# Changing a minibinder against a bacterial CRM domain-containing protein

The surface that this minibinder covered on its target, a bacterial CRM domain-containing protein, combined lysine-rich helices, strands bearing isoleucine and arginine, and short polar loops. All structures and binding effects described here are model predictions, and experiments might show something different.

Target sequence: MATEKKVHKYSEVLTSEQKAKLKGLAHHLKPVVQVGSQGFSETVGKEIALALEKHELIKIQLPGNSDADAKKSQEKELNDILPVHSHLVGRIGRSVILYFEKEPGDAKITLKSL

Starting binder, 76 residues: QLHLRTLNEDAMFKAVFEEFKDKFSGSFSEKELKKILYDVIDEVFYNLPDDYENMDPYKVYQKVQKRAEEELKKRQ

The binder's opening loop met target H27, and its first helix reached target K23. Its second helix ran from target S16 across to I92, K71 and E75, and the following loop lay against target N65 and I92 to R94. Each variant was made from the running best, initially this design.

## P49S

Judged against the running best, the P49S variant's predicted hold on the target was far looser. Binder P49, in the loop after helix 2, had only grazed target G93, yet the serine variant could not be placed reliably. Proline restricts the backbone, so it may have held neighboring residues in position.

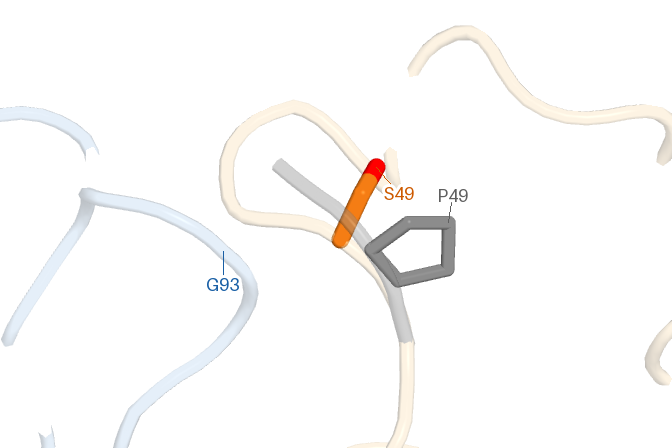
P49S laid onto the earlier pose near target G93, with the old side chain gray, the new one orange and the target blue. Each close-up shows one of several predicted models, with close polar atoms joined by dashes; the text follows the consensus of the predictions, so the two can differ.

## F45V

F45V shifted predicted binding favorably and was carried forward. Both side chains rested against target I92 from helix 2, but with valine, binder L7 reached I92 too. The smaller residue may have made room for it.

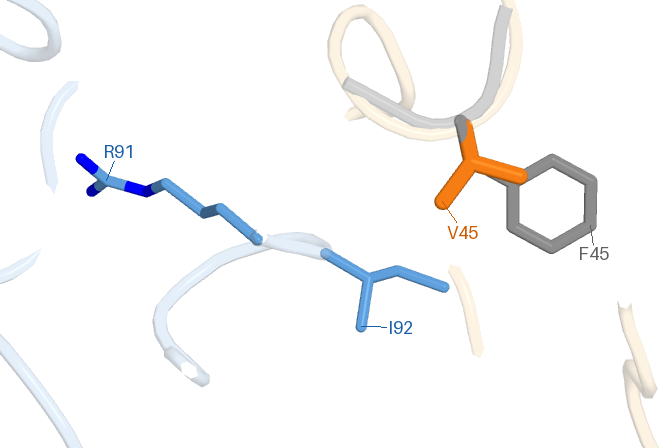
F45V beside target R91 and I92.

## E9K/K35R/D50N

The E9K/K35R/D50N substitutions greatly reduced predicted affinity. Binder E9 had formed a salt bridge with target K23, K35 had brushed target S16, and D50 had hydrogen-bonded to the target's N65 backbone beside R94. No dependable pose emerged. Removing acids near basic target residues probably hurt, although the changes were not separated here.

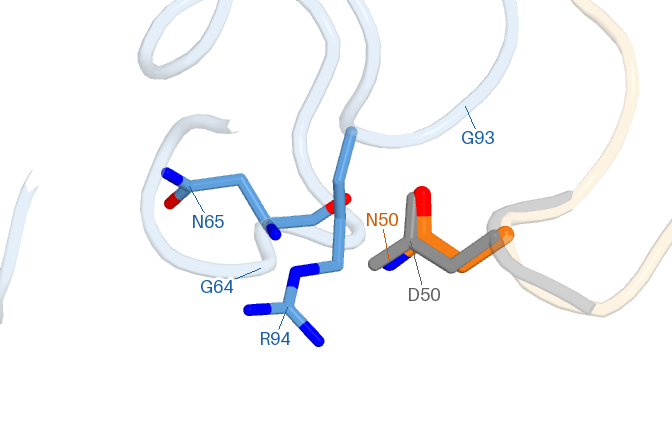
D50N laid onto the earlier pose near target G64, N65, G93 and R94.

## V45L

What V45L did, basically, was reduce modelled binding. Leucine kept the contact with target I92, but binder L7 lost its own, consistent with a longer side chain crowding it out in this design. Valine stayed.

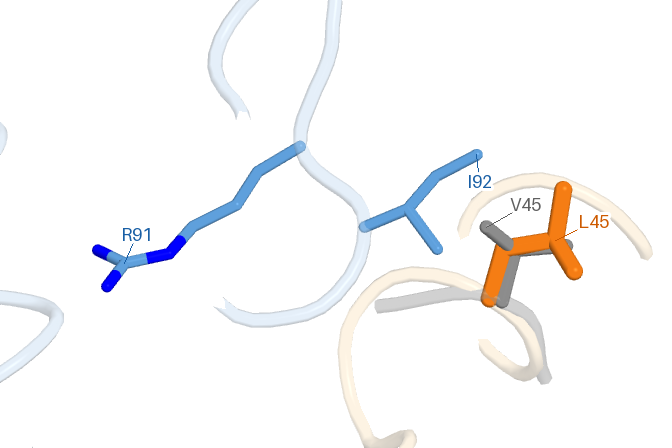
V45L beside target R91 and I92.

## L7R/N8I/D50F

With L7R/N8I/D50F, the computed hold was much looser than the running best's. Binder L7 had touched target I92 and made a backbone hydrogen bond to target H27, which binder N8 skimmed. The variant had no trustworthy placement. Putting a charge beside I92, or replacing the aspartate bonded to target N65 with a nonpolar ring, could each have contributed.

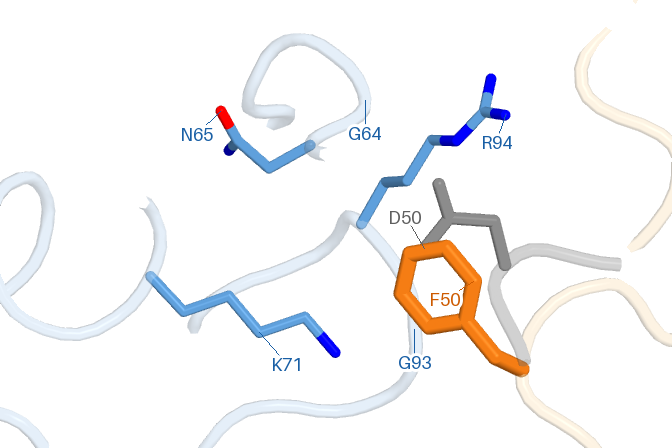
D50F among target G64, N65, K71, G93 and R94.

## D39N/D50Q

D39N/D50Q, when placed in the running best, shifted predicted binding very unfavorably. Binder D39 in helix 2 had hydrogen-bonded to target S16, and binder D50 to the target's N65 backbone. Amides can also form hydrogen bonds, but the pose became uncertain, suggesting that charge or exact geometry mattered at one or both sites.

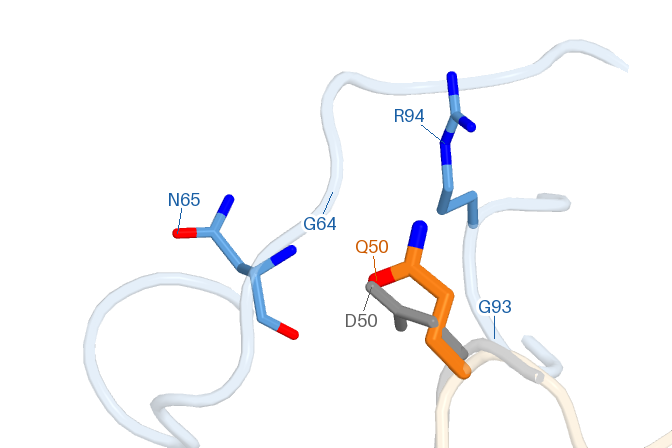
D50Q laid onto the earlier pose near target G64, N65, G93 and R94.

## F17Y/K35D/V45F

The F17Y/K35D/V45F substitutions reduced expected affinity. Binder position 17 in helix 1 had no lasting target contact either way, and position 35 lost its light touch on target S16. The pose moved, and while binder F45 met target I92, L7 no longer did. That echoed the earlier bulky residues at 45, though the other changes may have contributed.

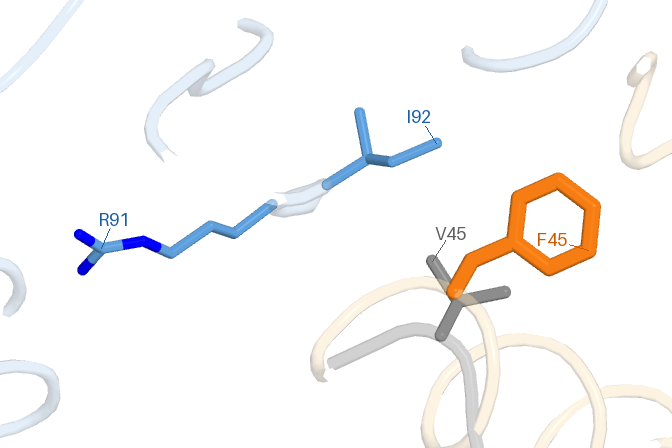
V45F beside target R91 and I92.

## L48F

L48F, in short, cut modelled binding sharply. Binder L48, just after helix 2, had made only glancing contact with target K71 and I92, and the variant could not be positioned with confidence. Those contacts hardly explain the loss, but a rigid ring may have fitted the loop poorly.

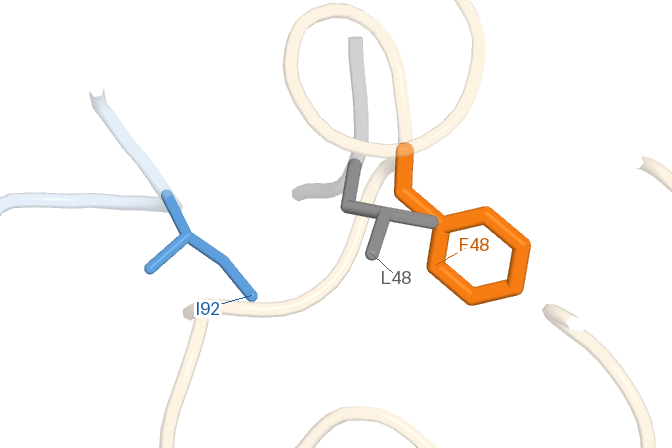
L48F laid onto the earlier pose near target I92.

## Y46E

Against the running best, the Y46E variant's predicted grip was far weaker. From helix 2, binder Y46 had lain against target K71, K72, E75 and R91, hydrogen-bonding to E75 and, through its backbone, to K71. No reliable pose remained. Glutamate probably sacrificed the ring's broad packing while bringing a like charge toward E75.

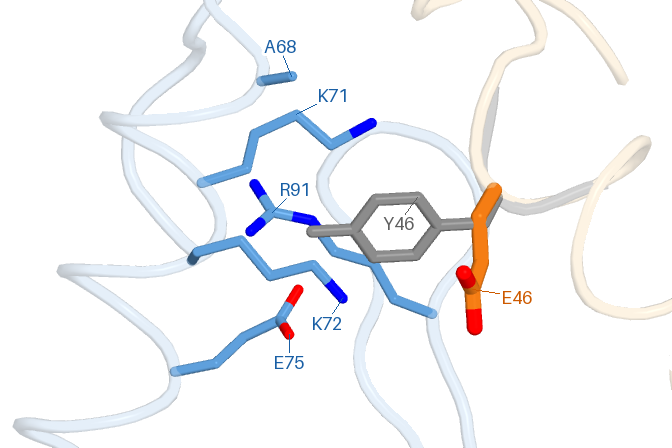
Y46E laid onto the earlier pose among target A68, K71, K72, E75 and R91.

## L7M/E9K

Introducing L7M/E9K moved computed binding steeply downward. Binder L7 had engaged target H27 and I92, and E9 had paired with target K23; their replacements could not be placed securely. Repulsion between the new lysine and K23 would fit both variants containing E9K, but that change was never tested alone.

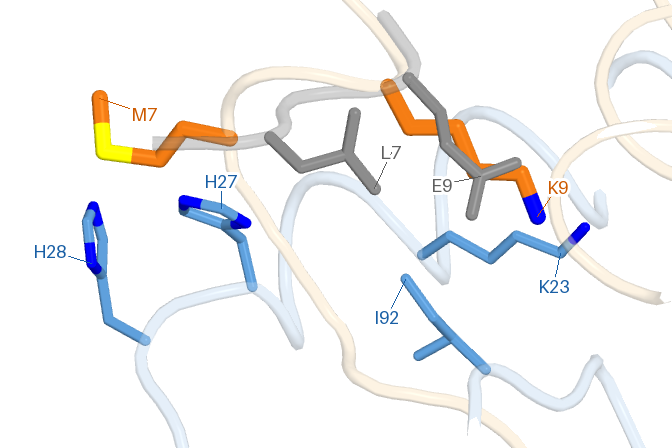
L7M/E9K laid onto the earlier pose near target K23, H27, H28 and I92.

## N8K

The N8K substitution reduced predicted affinity. Asparagine and lysine both merely brushed target H27 from the binder's opening loop, so the contacts did not explain the result.

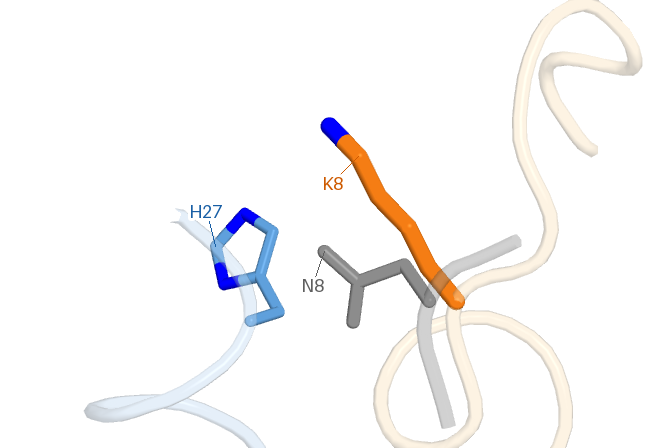
N8K beside target H27.

## T6D/D10Y

What T6D/D10Y did was boost modelled binding, and both changes were kept. Where binder T6 had grazed target H27, D6 rested against it and formed a hydrogen bond. In helix 1, Y10 covered target A20, whereas D10 had lacked a stable contact. Aspartate can accept a hydrogen bond from histidine, and a ring can bury alanine's methyl group, so either change could have helped.

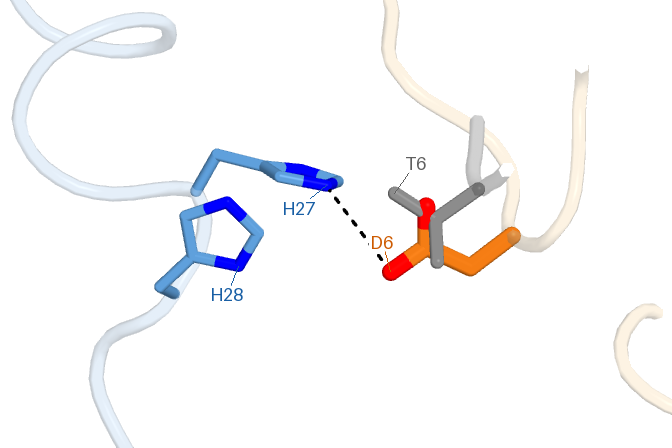
T6D beside target H27 and H28.

## D6E/D42Y

The D6E/D42Y variant was predicted to hold the target far more loosely than the new running best. Binder D6 had bonded to target H27, and D42 in helix 2 had formed a salt bridge with target K23. The new pose was unresolved. Tyrosine cannot supply that charge pair, and the longer glutamate may also have suited H27 less well.

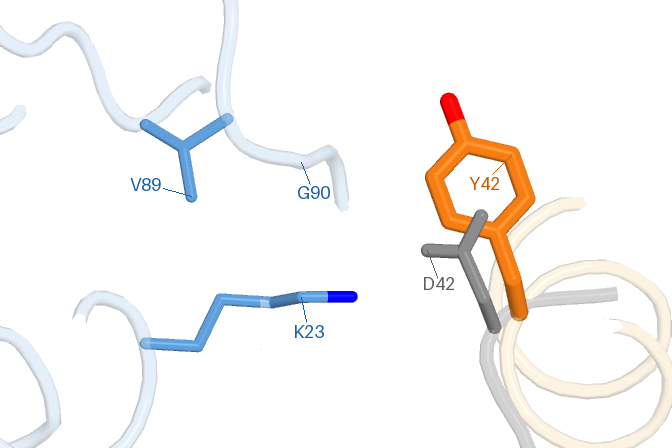
D42Y near target K23, V89 and G90.

## F13Y/V45L/N47D

F13Y/V45L/N47D shifted computed binding favorably and became the running best. Unlike F13, binder Y13 in helix 1 settled against target A20 and K23 and hydrogen-bonded to K23, presumably through its added hydroxyl. Binder L45 still met target I92, while position 47 remained without a steady partner.

Elsewhere, binder N8 gained a hydrogen bond to the target's G24 backbone, and binder K34 gained packing and a salt bridge with target E17. The binder lost D6's hydrogen bond to H27, L7's contact with I92 and E9's salt bridge with K23. V45L alone had been unfavorable, so its cost was perhaps outweighed or altered in these new surroundings.

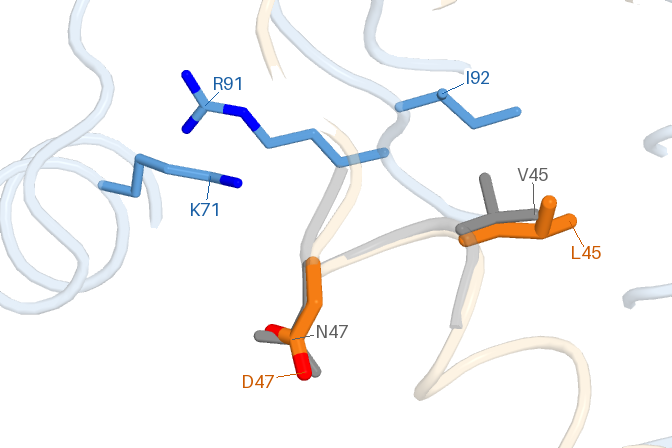
V45L and N47D near target K71, R91 and I92.

## L7G

The L7G substitution greatly lowered expected affinity. Its backbone hydrogen bond to target H27 survived, but neighboring binder N8 lost its bond to target G24. Glycine's flexibility may have loosened the opening loop.

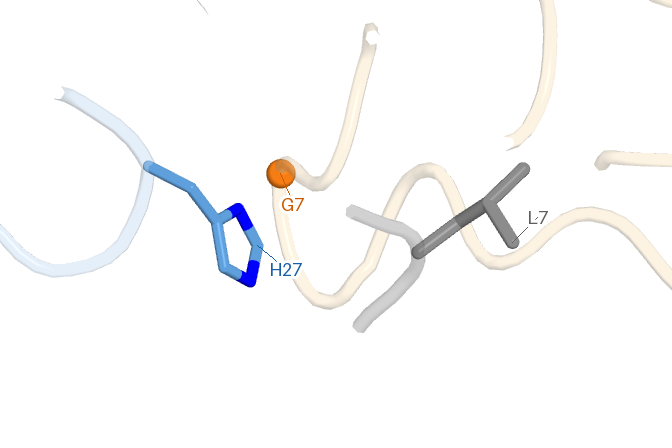
L7G near target H27, with the old binder laid onto the new pose.

## D50N

Put simply, D50N reduced predicted binding by a wide margin. The binder's aspartate had hydrogen-bonded to the target's N65 backbone, whereas asparagine leaned on target G64 and R94. Packing of binder Y13 on target K23 and binder K34 on target E17 also disappeared. Since asparagine is nearly the same size, this isolated change pointed to a need for the carboxylate.

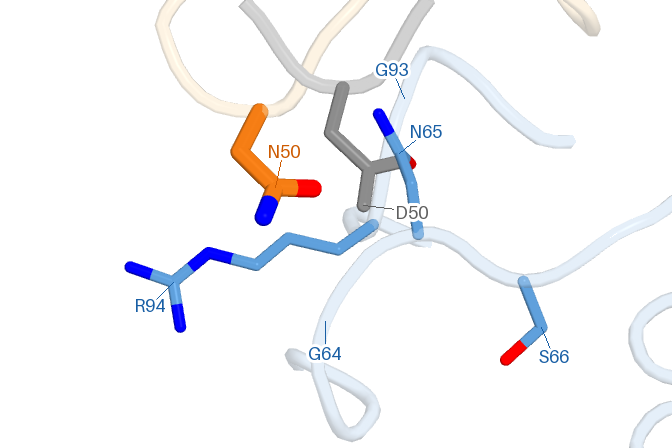
D50N among target G64, N65, S66, G93 and R94.

## D6P/L7I

Compared with the running best, D6P/L7I had a far looser modelled hold. Binder P6 touched target H27 more fully than D6 had, I7 kept the backbone bond there, and E9 regained its salt bridge with target K23. However, binder N8 lost its bond to target G24, and Y13 lost its A20 packing and K23 hydrogen bond. Proline and a beta-branched neighbor may have reshaped the loop and disturbed helix 1.

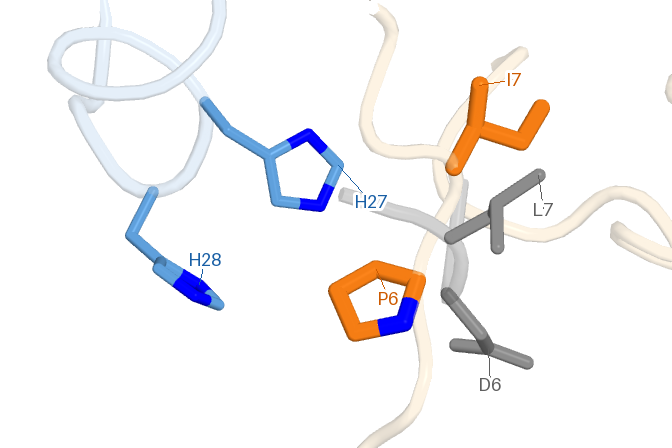
D6P/L7I beside target H27 and H28.

## I41V

I41V, placed in the running best, shifted predicted binding favorably and was retained. Neither residue at this helix 2 position touched the target consistently, so contacts offered no explanation. Removing one carbon may have adjusted the binder's internal packing.

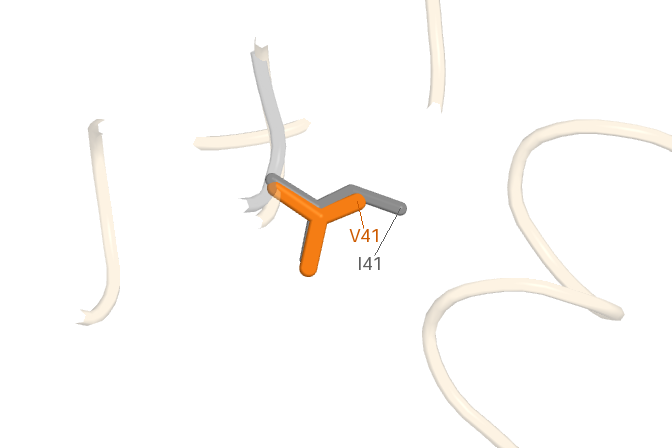
I41V, with no target residue close enough to be drawn.

## L7G/K35D

The L7G/K35D substitutions strongly reduced computed affinity. Binder G7 kept the backbone bond to target H27, and D35, like K35, only skimmed target S16. The binder lost N8's bond to target G24, along with packing of E9 on target K23 and K34 on target E17. L7G had already been damaging alone, leaving the contribution of K35D unclear.

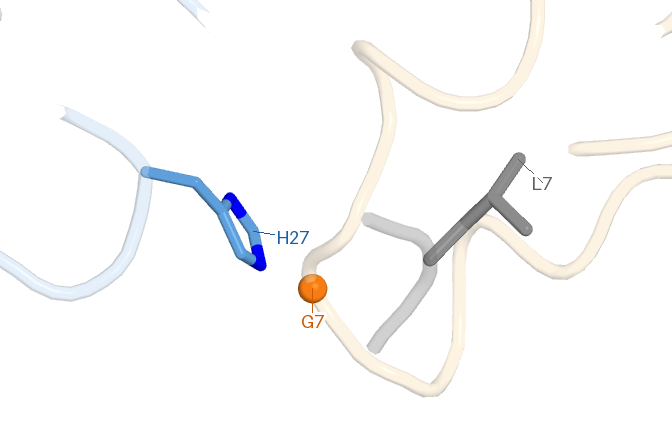
The L7G change of this variant beside target H27, with the old binder laid onto the new pose.

## The resulting design

The overall best design was the one obtained with I41V: QLHLRDLNEYAMYKAVFEEFKDKFSGSFSEKELKKILYDVVDEVLYDLPDDYENMDPYKVYQKVQKRAEEELKKRQ

It carried T6D/D10Y/F13Y/I41V/F45L/N47D relative to the start. Its predicted binding was far better, and its interface was modelled with confidence.

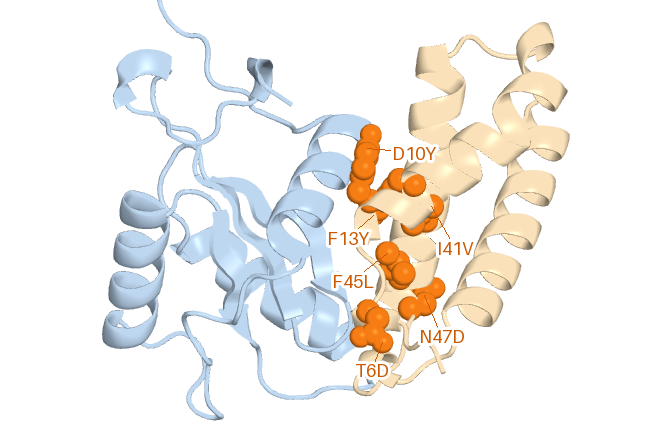
The final complex, with the target pale blue, the binder pale orange and side chains that differ from the start as orange spheres.

## What this target wants from a binder

The predictions favored tyrosines against the target's helices: binder Y46 at K71 and E75, and Y10 and Y13 around A20, although the latter two arrived with other changes. Binder Y38 also covered A20 but was never varied. Target I92 was surrounded by binder L45, L48 and Y52, together with E9. An aliphatic residue appeared to suit position 45, with valine preferred in direct comparisons and leucine accommodated in the final combination.

Among polar contacts, the clearest preference was for aspartate at binder 50, facing the target's N65 backbone. The favored design also paired binder D42 with target K23, D39 with target S16, K34 with target E17 and N8 with target G24, while its opening loop's backbone bonded to target H27. Binder L7, P49 and V41 were favored too, possibly for shaping the binder itself.

The predictions argued against glycine at binder 7, lysine at 8, glutamate at 46, phenylalanine at 48, serine at 49 and asparagine at 50. Replacing the acids at 9, 39 or 42 also looked risky, though that evidence came only from combined changes.